The surface this minibinder covers on its target, an ASCH domain-containing protein, centres on the exposed edge of a beta strand, with a loop near one end and a helix near the other. Such an edge offers free backbone groups to a partner strand.

Target sequence: MIHELKLQPAPFNAITAGTKGIECRLYDEKRQQIQLGDTLIFKRNPELEQTISAEVIGLLRYPTFSALFADFSPQMFGGESVEALEKLIYSFYSKEDEAKFGVLGIRIRLVD

Starting binder: ETLELIKPNKNEILAVFKMKDENGRPVTYKIEGEYDEKTDSVEFTVKAFDKNGKEISKPLEEKVPAKKLKNFEAIEKSANKLIEKLKKQ

Co-folded model of the target and the binder:
């Protein structure tokens, strides 16, 4: 199955550079459809003209973003520190939605 | 080889590794862990399943000190060690 995900330039560039190996999202209905072996197409905001294709090689379900970030180096998410990652991620998502849906970390491998 | 990891709360972990054996046949290893606060350790149960979901070995049960499980890489190393133990019993 193919899933399209939009990314801001910095995380997009980190995937291209090979330093970001995990994308994280709320585990909402849309993300619950993602399966191991699926293809992700990342589109670079705001033009959505540049794309990266990646294979889903891992699905990591956590109760909170903080719990997920604690288990990996920050660079795996494209960030400099857990504190910076938390500040950024909670600017997009509420604690209420996090508690309702939980968190999905998606481990990826770039497709040649 | 793929990995699914589920941490439903601070005390529980489920890891599912999908691999191939030496003959290229699919094998699924399910590793469940529960933290025991009294011993500061995680009690793991490891099971192996074939492509049809049939359990193909006796489950392995083993405790691992929590201090050896401080990050994902450490958890993954412990899980692989437990899988190897399961294969040898």
């Amino acid at each position: 199955m193919i899933h399209e995900l939009k990314l801001q330039p910095a995380p997009f560039n980190a995937i291209t550079a090979g330093t970001k190996g995990i994308e994280c999202r709320l585990y909402d209905e849309k993300r619950q459809q993602i399966q191991l072996g699926d293809t992700l197409i990342f589109k670079r905001n705001p033009e959505l003209e540049q794309t990266i294709s990646a294979e889903v090689i891992g699905l990591l379900r956590y109760p909170t973003f903080s719990a997920l970030f604690a288990d990996f180096s920050p660079q795996m998410f494209g960030g400099e520190s857990v504190e910076a990652l938390e500040k950024l991620i909670y600017s997009f998502y509420s604690k209420e939605d996090e508690a309702k849906f939980g968190v999905l970390g998606i481990r990826i491998r770039l497709v040649d | 080889e793929t990995l699914e990891l589920i941490k439903p709360n601070k005390n529980e972990i489920l890891a599912v590794f999908k691999m191939k054996d030496e003959n290229g046949r699919p094998v699924t290893y399910k590793i469940e862990g529960e933290y025991d606060e009294k011993t500061d350790s995680v009690e793991f149960t490891v099971k192996a399943f074939d492509k049809n979901g049939k359990e193909i070995s006796k489950p392995l049960e083993e405790k691992v000190p929590a201090k050896k499980l401080k990050n994902f890489e450490a958890i993954e190393k412990s899980a692989n060690k437990l899988i190897e133990k399961l294969k040898k019993q």

At the start, the binder's L3, L5 and K7 form backbone hydrogen bonds with target I57, L59 and R61. Binder K7 also makes a salt bridge to target D71, while binder F72, on a helix, rests against target D71 and F72.

Every structure and outcome here comes from a prediction model and its assessment of the interface, with nothing measured in a lab. Each design makes replacements in the template, the best binder so far.

Q: What follows from T to L at position 2, L to F at position 5 and F to I at position 72?

A: The design is less likely to bind, by the model, and is set aside. It cannot be placed reliably on the target. Binder L5 had paired with target L59 and R61, and binder F72 had met the target helix, so reshaping either may spoil the fit.

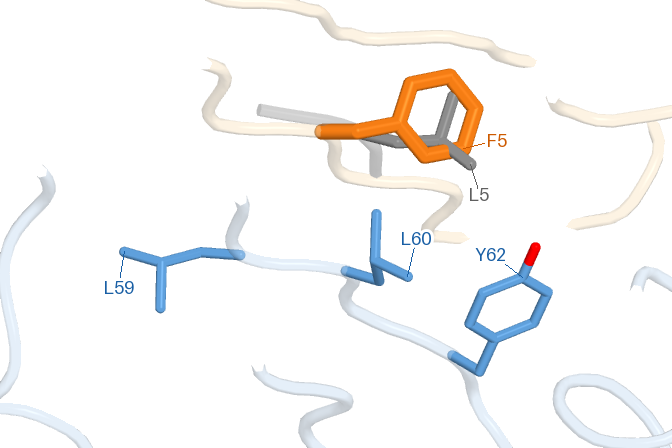
L to F at position 5 is shown near target L59, L60 and Y62, with the old side chain gray, the new one orange and target residues blue. The close-ups each come from a single predicted structure, whose polar contacts are dashed; the text counts only contacts that most of the models share.

Q: How does T to L at position 2 fare with V to F at position 42?

A: The pair is expected to help greatly, and this design becomes the template. Like the threonine, binder L2 lies against target L36 and I57, and its larger nonpolar side chain plausibly suits them better. Binder K18 gains contact with target L36, while binder L5 loses target Y62. Position 42 has no lasting target contact before or after, but may share the credit.

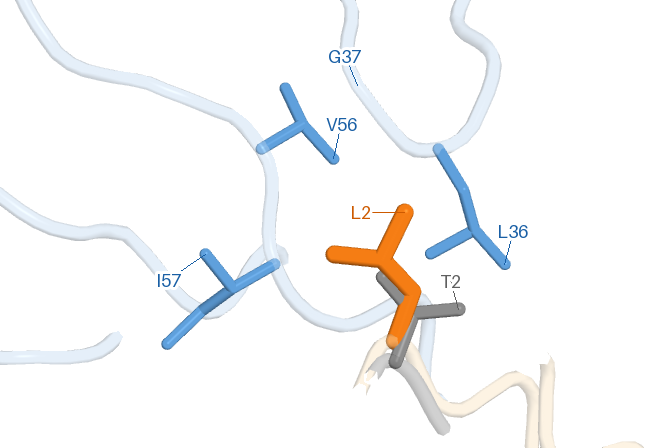
T to L at position 2 appears beside target L36, G37, V56 and I57.

Q: What about L to F at position 60 and K to E at position 81?

A: Predicted binding is about the same, so the template stays. Neither position, one on the fifth strand and one on the helix, engages the target steadily in either form.

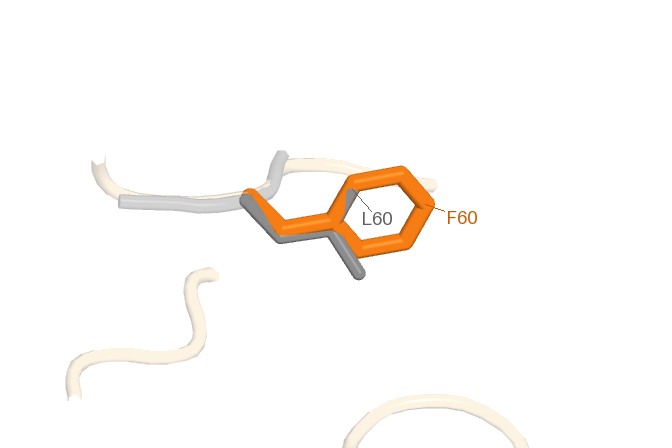
L to F at position 60 has no target residue close enough to draw.

Q: And F to V at position 17, with K to E at position 81?

A: The model finds binding about as likely as before, and neither is kept. Position 17, on the second strand, stays out of steady contact with the target, as does position 81.

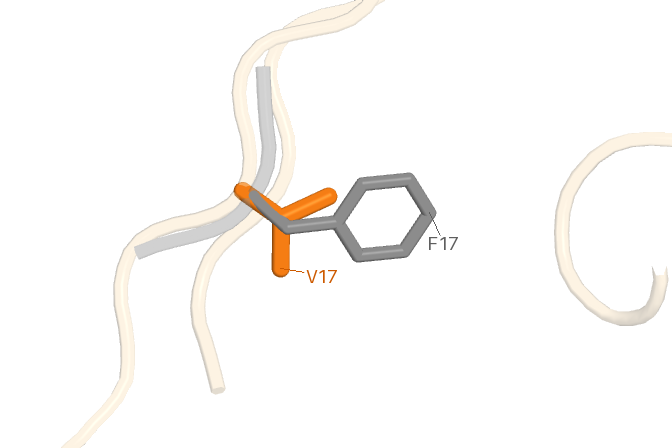
F to V at position 17 is shown with no target residue nearby.

Q: What comes of E to G at position 1 and K to P at position 10?

A: They are expected to make little difference, and the template stands. Both sit in loops. Position 1 only grazes target I57 with either residue, and position 10 holds no contact.

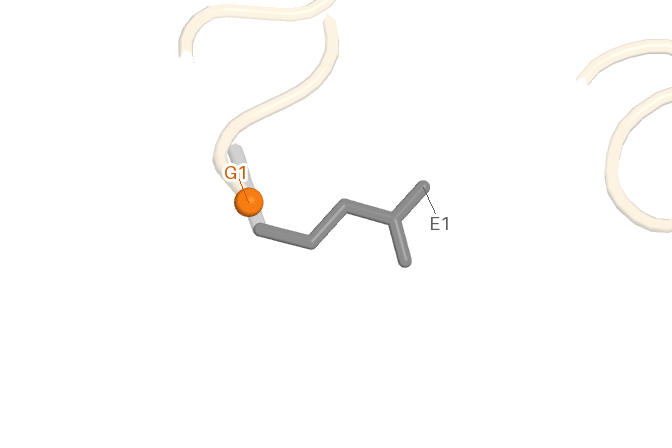
E to G at position 1 has no target residue within drawing range.

Q: How do L to V at position 3 and N to S at position 71 affect the design?

A: They are expected to hurt and are dropped. Binder V3 keeps the backbone bond to target L59 and meets L36, but loses the bond to I57. Binder L2 loses target L36 and I57, and binder L5 loses target L60, suggesting that the strand shifts. The smaller S71 only brushes target D71, where asparagine had rested.

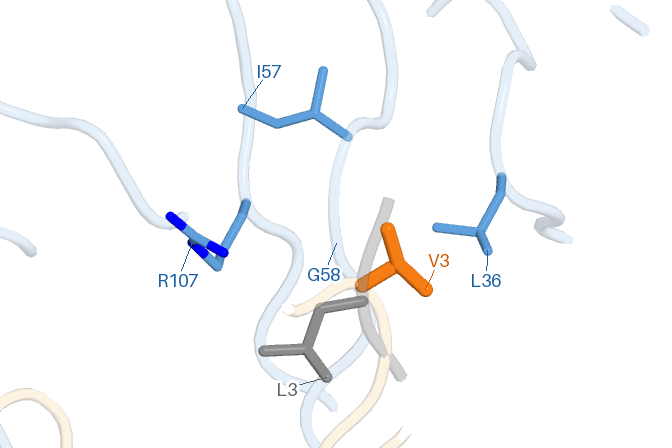
L to V at position 3 is drawn with target L36, I57, G58 and R107.

Q: What happens with L to M at position 2, E to F at position 4 and I to M at position 6?

A: By the model, binding is far less likely, and the template remains. All three lie on the pairing strand, where L2 met target L36 and I57, E4 skimmed target L36, L59 and R61, and I6 leaned on target R61. No dependable complex emerges to show which replacement is responsible.

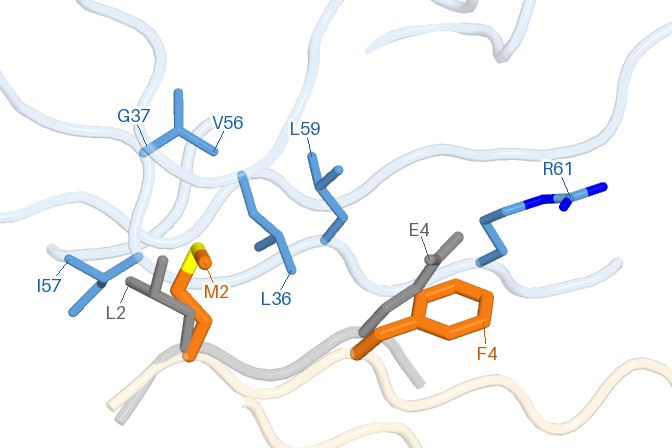
L to M at position 2 and E to F at position 4 are laid onto the earlier pose, near target L36, I57, L59 and R61.

Q: What of L to Q at position 2, E to K at position 4 and F to Q at position 72?

A: This set is expected to hurt badly and is discarded. Its placement is uncertain. In the template, binder F72 nestles among target L60, D71, F72 and R107. Glutamine may be too polar there or at position 2, and binder K4 could repel target R61.

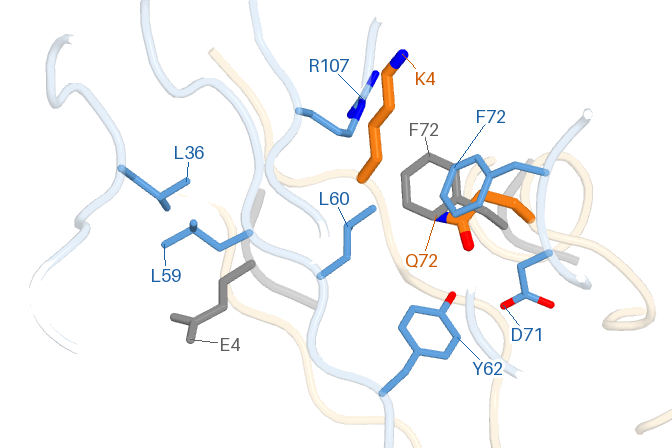
F to Q at position 72 and E to K at position 4 are overlaid on the earlier pose, with target L36, L60, D71, F72 and R107.

Q: How does E to D at position 4 work out with N to Y at position 71?

A: The model rates this design much less likely to bind, so it is not kept. No trustworthy arrangement is found. Aspartate shortens a side chain with only light contacts, while tyrosine may crowd target D71, though neither effect is isolated.

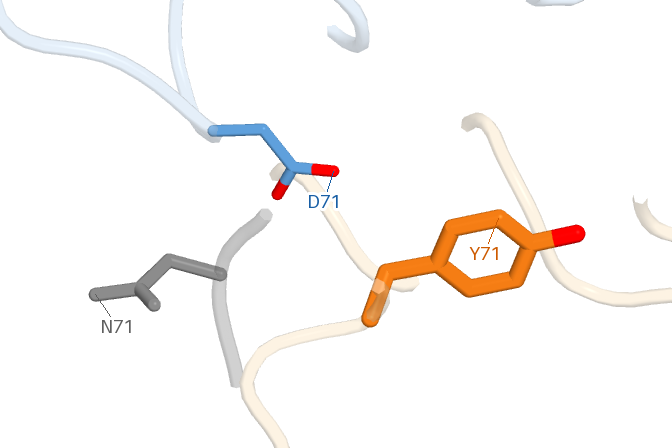
N to Y at position 71 is laid onto the earlier pose beside target D71.

Q: What results from L to V at position 3 and E to N at position 76?

A: The pair is expected to hurt, leaving the template as it is. Binder V3 retains its backbone bonds to target I57 and L59, but N76 loses the glancing contact E76 had with target R107. Lost charge attraction may matter, as may the valine, since both designs carrying it fall behind.

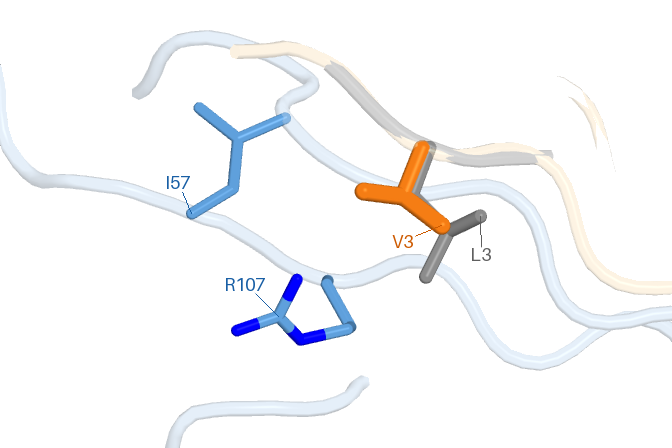
L to V at position 3 appears with target I57 and R107.

Q: What about K to S at position 67, A to L at position 79 and K to E at position 81?

A: This design is more likely to bind, by the model, and becomes the template. Loop position 67 and helix positions 79 and 81 have no steady hold on the target before or after, so the contacts do not explain the gain.

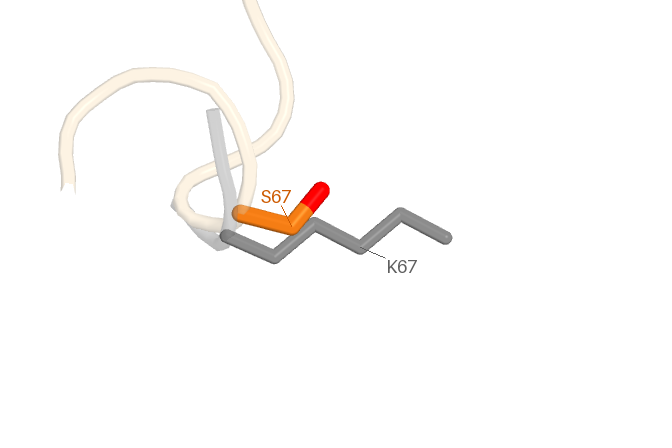
K to S at position 67 is shown without any nearby target residue.

Q: Where do L to Y at position 5 and F to I at position 72 lead?

A: They are expected to hurt severely, and neither is carried forward. The model cannot settle on a complex. Binder L5 and F72 both touch target L60 in the template, so a bulkier residue at one and a smaller, branched one at the other may disrupt a shared nonpolar cluster.

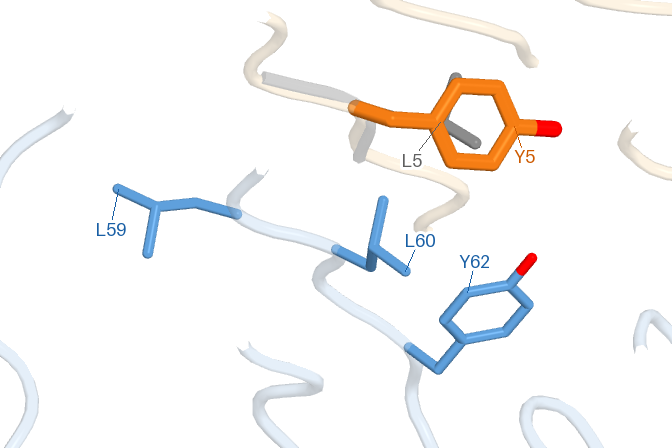
L to Y at position 5 is drawn near target L59, L60 and Y62.

Q: And L to I at position 5 with F to A at position 72?

A: Modelled binding becomes far less likely, and the template holds. The binder again lacks a reliable placement. Alanine removes the ring that met target L60 and F72, and isoleucine branches closer to the backbone than leucine, so either could loosen that cluster.

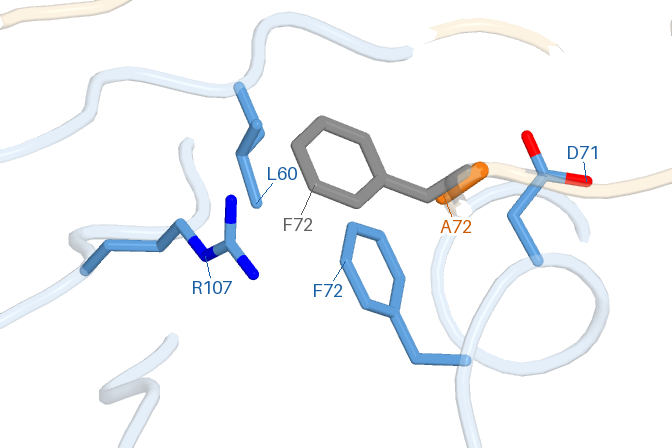
F to A at position 72 is shown among target L60, D71, F72 and R107.

Q: How does the design fare with L to F at position 2 and F to S at position 72?

A: It is much less likely to bind, by the model, and is dropped. Its new contacts are uncertain. Small, polar serine probably cannot fill the ring's place against the target helix, which could mask whatever phenylalanine does beside target L36 and I57.

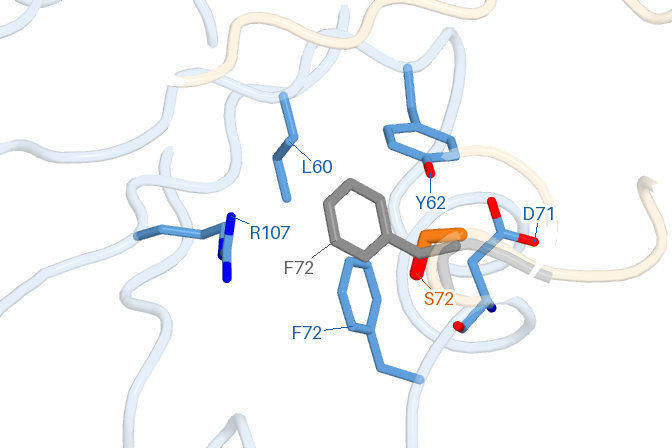
F to S at position 72 is overlaid on the earlier pose near target L60, Y62, D71, F72 and R107.

Q: What is the effect of E to K at position 4 and L to I at position 5?

A: They are expected to hurt greatly and are not adopted. Even with binder F72 intact, no convincing complex forms. A positive charge near target R61, a changed shape against target L60, or both may unsettle the strand pairing.

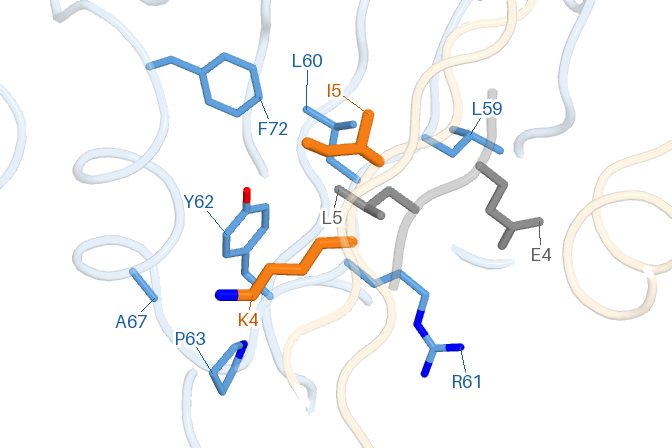
L to I at position 5 and E to K at position 4 appear with target L59, L60, R61 and Y62.

Q: What if E to K at position 4 and L to I at position 5 come with I to E at position 6?

A: The design is far less likely to bind than the template, by the model, and is set aside. Binder I6 had rested against target R61. Glutamate could in principle pair with that arginine, but the model gives no firm placement and no sign of rescue.

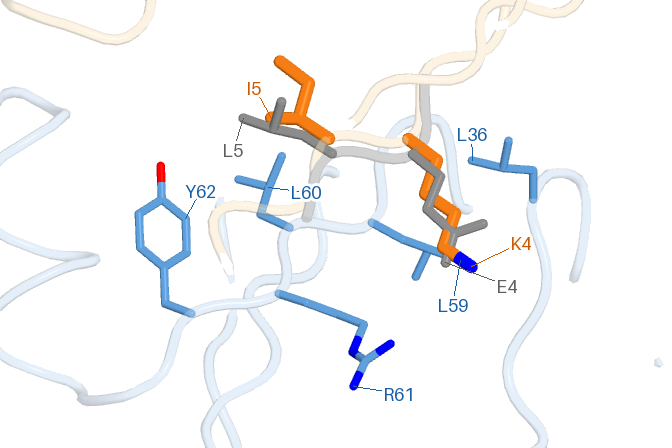
L to I at position 5 and E to K at position 4 are shown beside target L36, L59, L60, R61 and Y62.

Q: What do L to Y at position 2 and K to E at position 30 bring?

A: They are expected to help, and both enter the template. Binder Y2 keeps contact with target L36 and I57, extends to G37 and E55, and hydrogen bonds to E55. A ring with a polar tip seems suited to this nonpolar patch with an acidic rim. Position 30, on the third strand, makes no steady contact either way, though its contribution cannot be separated.

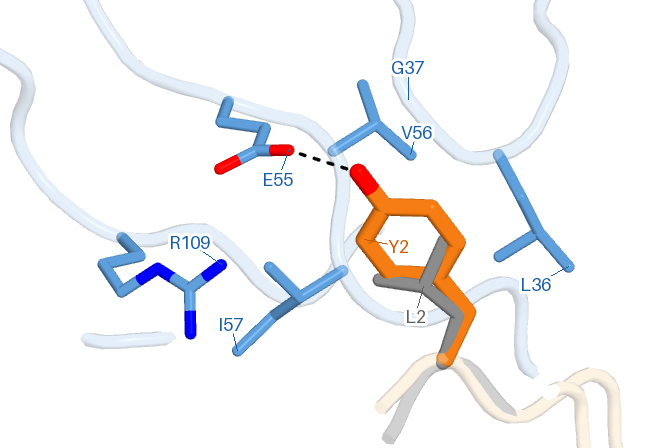
L to Y at position 2 is drawn with target L36, G37, E55, I57 and R109.

That design is the best overall, with a confidently modelled interface, and is predicted to be far more likely to bind than the start. It carries Y2, E30, F42, S67, L79 and E81.

Final binder: EYLELIKPNKNEILAVFKMKDENGRPVTYEIEGEYDEKTDSFEFTVKAFDKNGKEISKPLEEKVPASKLKNFEAIEKSLNELIEKLKKQ

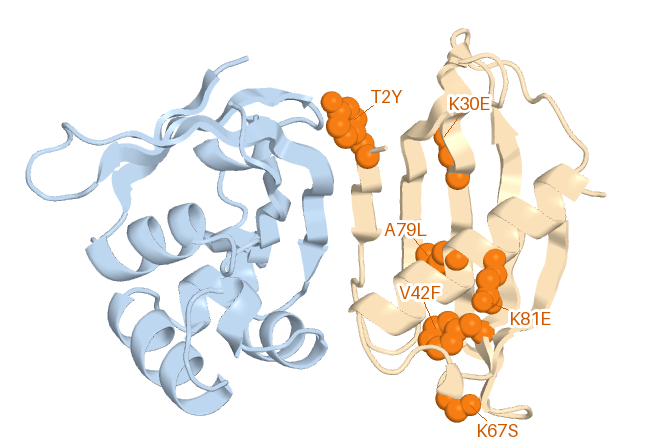
The whole final complex shows the target in pale blue, the binder in pale orange and side chains that differ from the start as orange spheres.

The predictions favor a binder whose positions 3, 5 and 7 pair through the backbone with target I57, L59 and R61. They favor leucine at 3 and 5, isoleucine at 6 against target R61, and lysine at 7 for a salt bridge to target D71. Position 2 does best with tyrosine, covering target L36 and I57 while reaching E55, and binder K18 adds contact with target L36. At the other end, they favor phenylalanine at 72 against target L60 and F72, asparagine at 71 beside target D71, and glutamate at 76, which forms a salt bridge to target R107 in the final design.

The predictions argue against valine at binder position 3 and against replacing binder E4, L5, I6, N71, F72 or E76, although each of those warnings comes from replacements made in combination.